# Mutations in a minibinder against CheW

The target is the bacterial chemotaxis protein CheW.

Target sequence: MQTAEAKQQERHIVVFRLNGTLFALDIRNVQEIVQQSDIVQVPGAPLFILGIVNLRGRIMAVVDTKRLLGIGATPADKALVMVTQLGEHLVGFTVDAVEQVARITPDMVEPIGDLVTPEEARRLEGVLKLDGRLVLLLDATRLIDEETVVAAMAS

Starting minibinder sequence: NEEEEEEEAEEVLEEFKELLEDYKRTGDEEALDKVIDFFNEIIKNPEIFEAIQSEVFSMLREIAEEYEQ

Predicted complex (target, then binder):
């Protein structure tokens, strides 16, 4: 039996779309949402690294989230990007669209039952339903390791 | 035209700020829901969202973090 103070802590999530699937990240992990162009490719980087950009004086690695999750590829000419911070580095994750910001409670998040790819399984906190649709809740700390970002930005 | 679109975006931004100020004044869960609902309306209009996205998202993120604490 939990007290009222320990019952539920509400969270806000940013729901976004990749192809026909809804994903989310905790709003605390998303610093801004921006359109990016002129992404500079990094020779030798993994395919899911689209490249780097200069975001108002800071260098940011741009990740093709579809490739990261094993569900496709994003055209690189102009992309809607969710900006996150990993240690001292900015990392942008491409999305097809931002669908909504929603308030959720911990009891809405269920364990992942039927996973499509190991890459998704490694990066998911759980699954939840919003308005009759399934949303895959990503764990921002497990999206990409810092070593990969550092290597992309060193070239 | 572009001037009318820019003025519309500024009006939307000012309306968002008014809802945010109402939440800051009252602290009500209902007022926060109105801020979120209006943000979700903004993103349905790509021209307006692109024009003010950084500002409105930054403000929403800040108050959502304060609410969760």
């Amino acid at each position: 039996m939990q007290t009222a103070e320990a019952k539920q802590q509400e969270r806000h999530i940013v729901v976004f779309r990749l192809n026909g699937t809804l994903f989310a990240l905790d709003i605390r992990n998303v610093q801004e949402i921006v359109q990016q162009s002129d992404i500079v490719q990094v020779p030798g980087a993994p395919l899911f690294i689209l490249g780097i950009v200069n975001l108002r004086g800071r260098i940011m690695a741009v990740v093709d989230t579809k490739r990261l999750l094993g569900i496709g590829a994003t055209p690189a000419d102009k992309a809607l990007v969710m900006v996150t911070q990993l240690g001292e580095h900015l990392v942008g994750f491409t999305v097809d669209a931002v669908e909504q910001v929603a308030r959720i409670t911990p009891d809405m998040v269920e364990p992942i039952g039927d996973l499509v790819t190991p890459e998704e399984a490694r990066r998911l906190e759980g699954v939840l339903k919003l308005d009759g649709r399934l949303v895959l809740l990503l764990d921002a700390t497990r999206l990409i390791d810092e070593e990969t970002v550092v290597a992309a930005m060193a070239s | 035209n572009e001037e009318e679109e820019e003025e519309e975006a500024e009006e939307v931004l000012e309306e968002f700020k008014e809802l945010l100020e109402d939440y800051k004044r009252t602290g009500d869960e209902e007022a926060l829901d109105k801020v979120i609902d209006f943000f979700n309306e903004i993103i349905k209009n790509p021209e307006i969202f692109e024009a003010i996205q950084s500002e409105v998202f930054s403000m929403l993120r800040e108050i959502a973090e304060e609410y969760e604490q």

Every structure here, and every gain, loss or lack of change, is computed rather than measured.

## Round 1: I36F, Q53F, S54F, F57V

Together, I36F, Q53F, S54F and F57V are predicted to impair binding severely. The binder's Phe57, on helix 3, lies against target Val14, Ile27 and the stretch from Val30 to Ile33. Valine probably cannot cover that patch, and the new rings may crowd the interface, but the variant has no reliable placement to inspect.

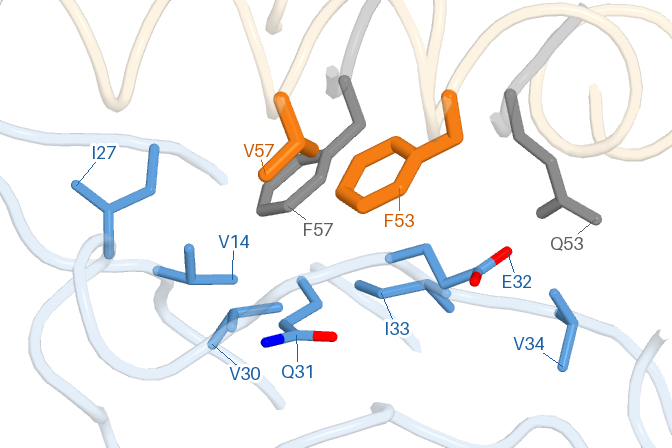
F57V and Q53F near target Val14, Ile27 and Ile33, with old side chains gray, new ones orange and target residues blue. These views use one predicted model apiece and draw its polar contacts as dashes; the text goes by what most predictions agree on, which may be fewer bonds.

## Round 2: S54Q, F57V, L60V, A64D

Combining S54Q, F57V, L60V and A64D brings a large predicted loss. Besides losing its ring, the binder shortens Leu60, which touches target Val101, and puts a charge where Ala64 meets target His12 and Ile27. Any of these could explain why no convincing complex forms.

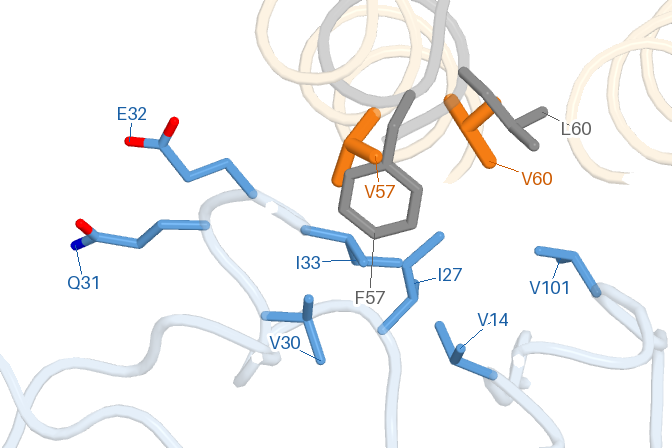
F57V and L60V with target Val14, Ile27, Ile33 and Val101.

## Round 3: E29L, S54L, F57L, R61N

With E29L, S54L, F57L and R61N, the design is far less likely to bind, by the model. In the starting binder, Glu29 forms a salt bridge with target Arg103, and Arg61 hydrogen-bonds to the target backbone at Ile27, Arg28 and Val30. Leucine cannot pair with a charge and asparagine may fall short, though the new contacts are uncertain.

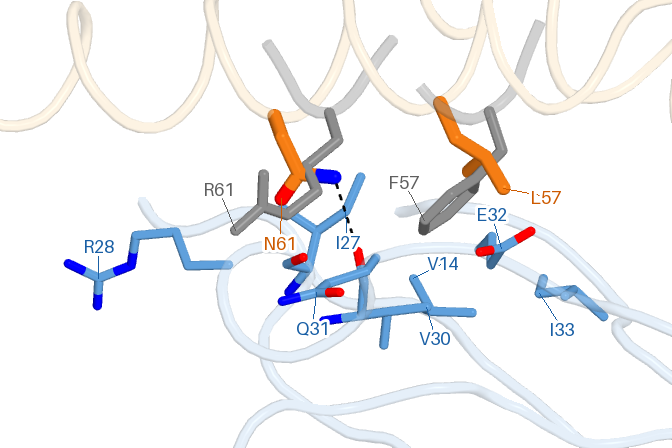
F57L and R61N beside target Ile27, Arg28, Val30 and Ile33.

## Round 4: E29Q, I36R, N40Q, R61A

A large predicted loss follows E29Q, I36R, N40Q and R61A, with no settled binding position. On helix 2, the binder's Ile36 touches target Val101 and its Asn40 hydrogen-bonds to that valine's backbone. Added charge and length may spoil this fit, while alanine removes Arg61's hydrogen-bonding group.

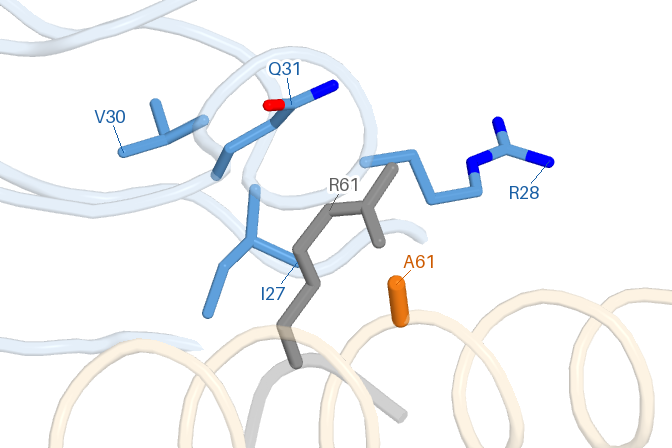
R61A opposite target Ile27, Arg28, Val30 and Gln31.

## Round 5: E68R

E68R alone is predicted to impair binding greatly. Near the end of helix 3, the binder's Glu68 hydrogen-bonds to the side chain and backbone of target His12 and pairs with target Arg28. The variant cannot be placed reliably, plausibly because arginine loses those bonds and faces a like charge.

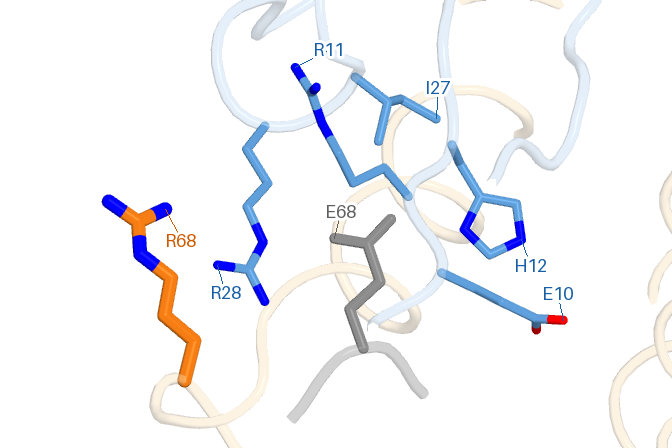
E68R, laid onto the earlier design's pose, near target Arg11, His12 and Arg28.

## Round 6: F39W

By the model, F39W makes binding much less likely. The binder's Phe39, on helix 2, rests against target Val101, whereas tryptophan yields no dependable interface. Both are aromatic, so the larger ring probably does not fit.

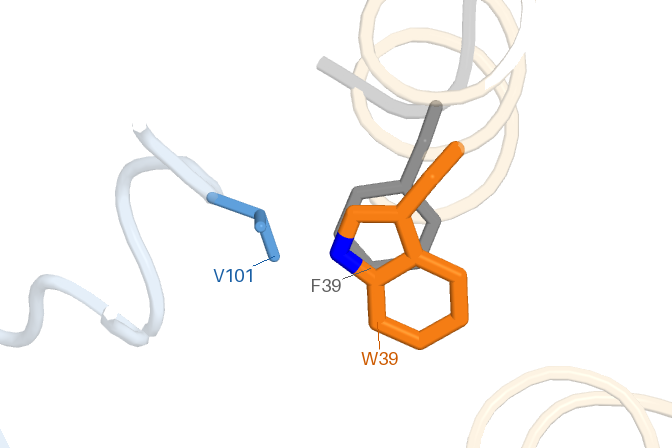
F39W next to target Val101.

## Round 7: I43H

I43H produces a large predicted loss. The binder's Ile43, also on helix 2, contacts target Val98 and Glu99. A flat, polar histidine may be a poor partner for the valine, though its own contacts are unresolved.

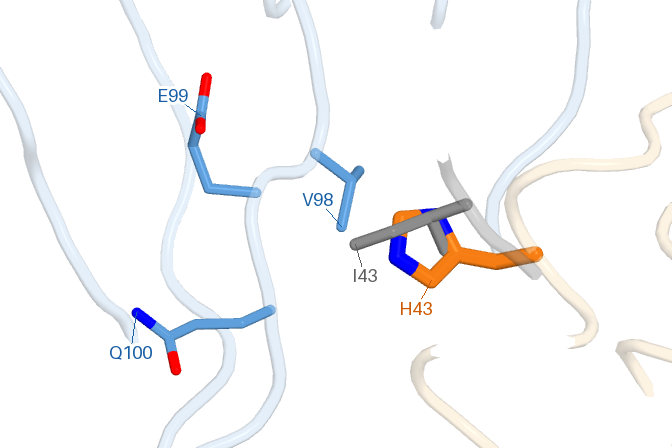
I43H alongside target Val98, Glu99 and Gln100.

## Round 8: E65K

E65K sharply impairs predicted binding. The binder's Glu65 lies against target Arg28, so lysine would bring positive charges together. That repulsion may be why the variant finds no clear seat on the target.

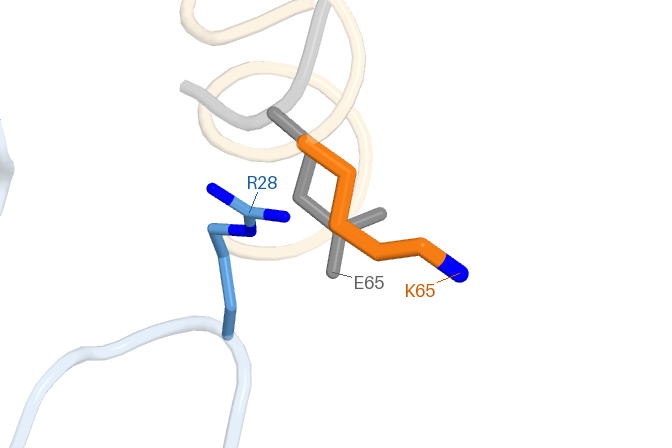
E65K facing target Arg28.

## Round 9: I36W, S54D, F57H, E65W

The design carrying I36W, S54D, F57H and E65W is far less likely to bind, by the model. Histidine offers a more polar ring to the target's patch around Val14, and the tryptophans add bulk by target Val101 and Arg28. No trustworthy complex emerges, and the effects cannot be separated.

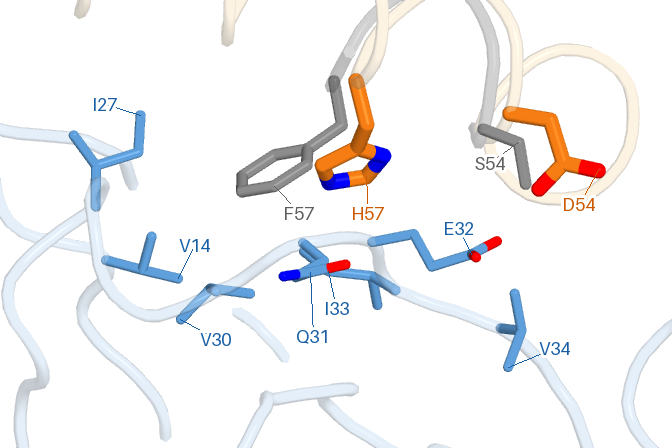
F57H and S54D, laid onto the earlier design's pose, with target Val14, Ile27, Glu32 and Ile33.

## Round 10: I36L, L60I, E65K, E68K

I36L, L60I, E65K and E68K give a large predicted loss and an ill-defined interface. The first two reshape the binder's surface against target Val101. The lysines by target Arg28 are likelier culprits, given rounds 5 and 8.

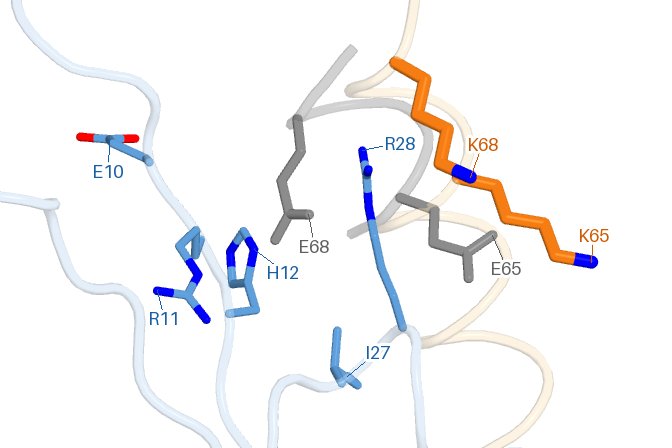
E68K and E65K, laid onto the earlier design's pose, near target His12 and Arg28.

## Round 11: L60E

L60E is predicted to impair binding severely. The binder's Leu60 touches target Val101, but glutamate lies against target Ile27 instead. Binder Ile36 also leaves Val101, and binder Arg61 loses its hydrogen bond to the Ile27 backbone. A charge seems to unsettle this hydrophobic region, despite some new contacts elsewhere.

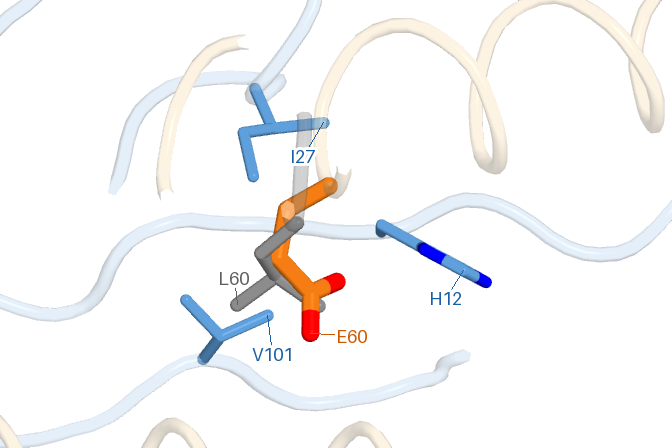
L60E among target His12, Ile27 and Val101.

## Round 12: L32F, I43L, L60Q, A64P

L32F, I43L, L60Q and A64P bring a predicted loss, leaving the starting design as the running best. The binder sits differently: its Phe32 meets target Gln35 and Leu80, Leu43 moves to target Ile27, and Gln60 hydrogen-bonds to target Arg17. Pro64 makes no lasting contact and may distort helix 3.

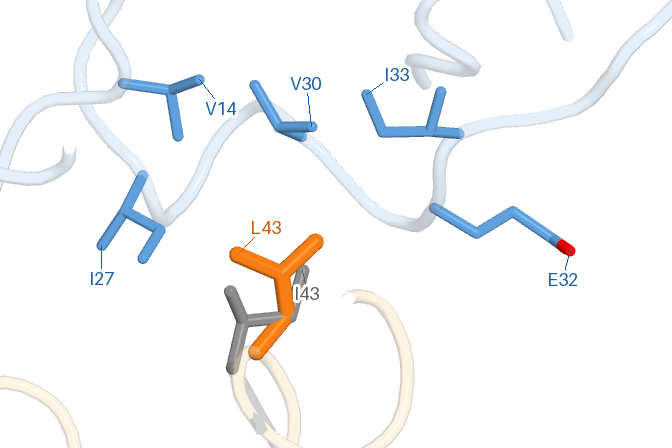
I43L, with the old binder laid onto the new pose, near target Val14, Ile27 and Ile33.

## Round 13: E50M

E50M brings a large predicted gain and is carried forward in the new running best. On helix 3, the binder's Glu50 touches only target Gln35, while methionine also reaches target Val34 and Leu80. Its flexible, nonpolar chain probably covers a hydrophobic surface that suits glutamate poorly. Elsewhere, binder Tyr67 gains contact with target Lys7.

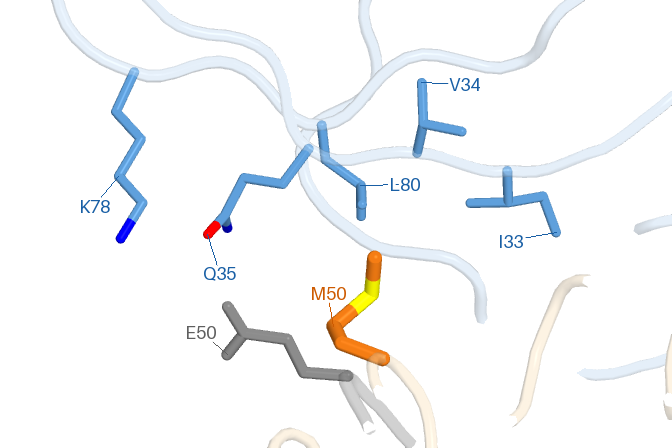
E50M beside target Val34, Gln35 and Leu80.

## Round 14: E29H, N40S, M50I, E65Y

Adding E29H, N40S, M50I and E65Y to the running best makes binding much less likely, by the model. Branched isoleucine may lack the reach of the binder's Met50, and serine may be too short to bond to the backbone of target Val101. With the placement uncertain, neither idea can be checked.

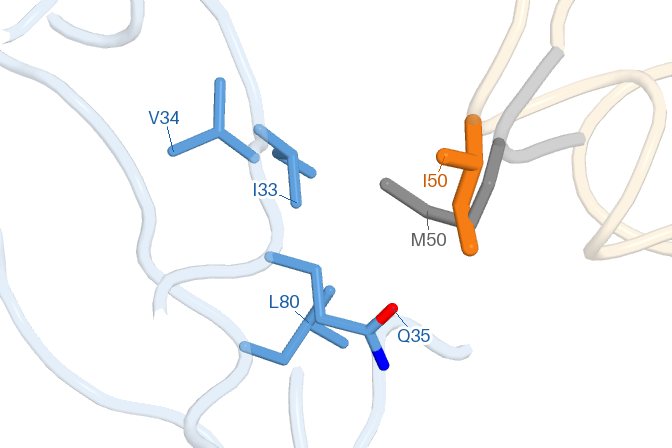
M50I with target Ile33, Val34, Gln35 and Leu80.

## Round 15: E29K

E29K leaves predicted binding about the same, so the running best stands. The binder's Glu29 pairs with target Arg103 but sits near target Glu10. Lysine pairs with Glu10 but sits near Arg103, apparently an even trade of attraction and repulsion.

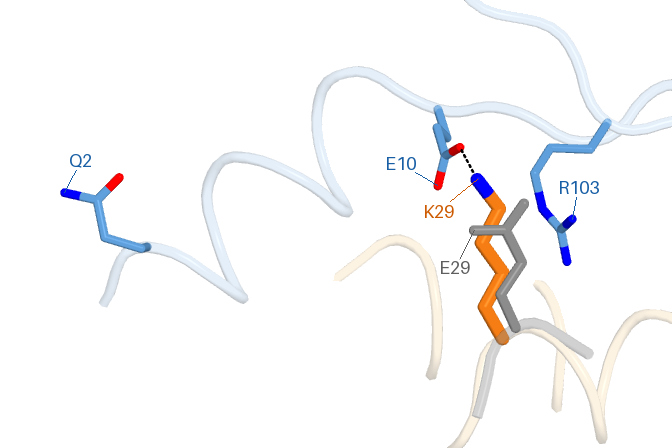
E29K near target Gln2, Glu10 and Arg103.

## Round 16: Y67F

Y67F causes a large predicted loss. The binder's Tyr67, late in helix 3, hydrogen-bonds to target Gln2 and Glu10. Phenylalanine still touches target Lys7 and His12 but loses those bonds, and binder Leu60 slips off target Val101. The hydroxyl may help hold the helix in position.

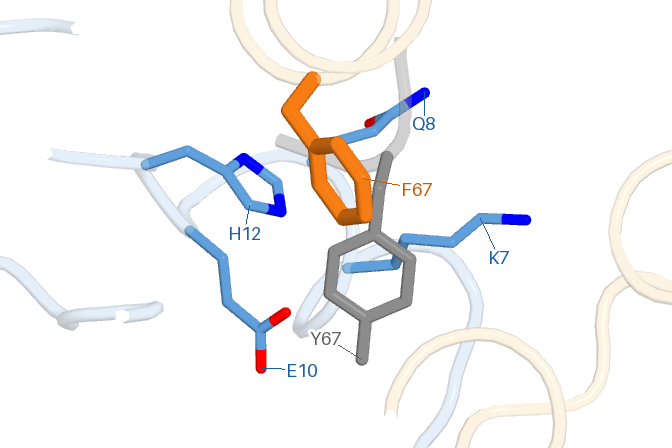
Y67F, with the old binder laid onto the new pose, by target Lys7, Glu10 and His12.

## Round 17: D33Y, Q53Y, R61W, E68R

D33Y, Q53Y, R61W and E68R are predicted to impair binding greatly, leaving no credible complex. The binder gives up Asp33, which pairs with target Arg103, and Gln53, which now hydrogen-bonds to the backbone of target Ile33. Tryptophan may crowd target Ile27, but round 5 suggests E68R could suffice.

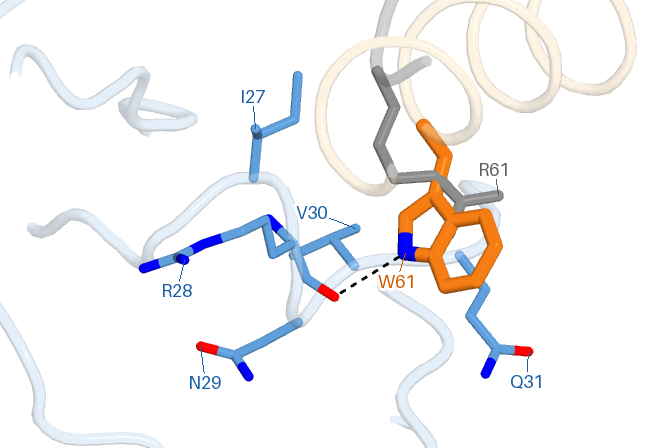
R61W opposite target Ile27 through Gln31.

## Round 18: E7R, E29K, I43V, A64I

With E7R, E29K, I43V and A64I, the design is more likely to bind, by the model, and becomes the running best. The binder's Ile64 touches target His12 and Ile27, where Ala64 in the previous best reaches only His12. Binder Val43 draws back from target Val98 as binder Phe49 gains contact with it. Lys29 repeats its charge trade, and Arg7, on helix 1, has no consistent target contact. Fuller hydrophobic packing is a plausible cause, but no single mutation can take the credit.

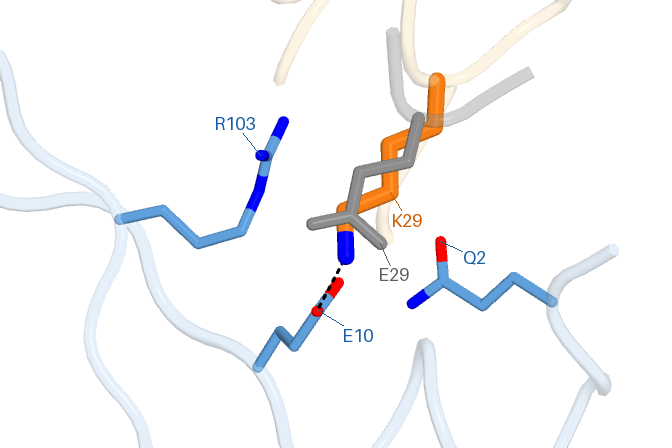
E29K with target Gln2, Glu10 and Arg103.

## The design with E7R, E29K, I43V, E50M and A64I

The overall best comes from round 18 and shows a large predicted gain over the start, with a confidently modelled interface.

Final sequence: NEEEEEREAEEVLEEFKELLEDYKRTGDKEALDKVIDFFNEIVKNPEIFMAIQSEVFSMLREIIEEYEQ

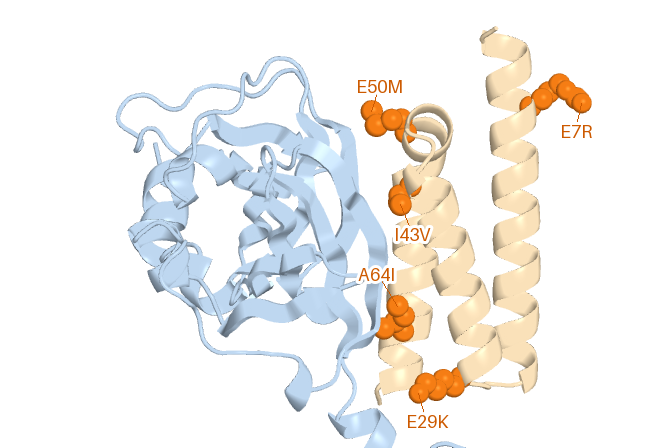
The final complex, with the target pale blue, the binder pale orange and side chains that differ from the start as orange spheres.

## What CheW wants from a binder

The predictions favor a hydrophobic center. Binder Phe57 covers target Val14, Ile27, Val30 and Ile33, although it is only ever mutated alongside other positions. Binder Ile36, Phe39 and Leu60 gather around target Val101. Methionine at binder position 50, by target Gln35, gives the clearest gain, while valine at 43 and isoleucine at 64 belong to a favorable combination.

Around this center, the predictions favor specific polar groups on the binder: Tyr67's hydroxyl for target Gln2 and Glu10, and Glu68's carboxylate for target His12 and Arg28. Binder Asp33 pairs with target Arg103, and Asn40 and Arg61 bond to the target backbone, though none of these three is tested alone. Position 29 accepts either glutamate or lysine.

The modelled losses argue against positive charge at binder positions 65 and 68, glutamate at 60, histidine at 43, tryptophan at 39 and removal of the hydroxyl at 67.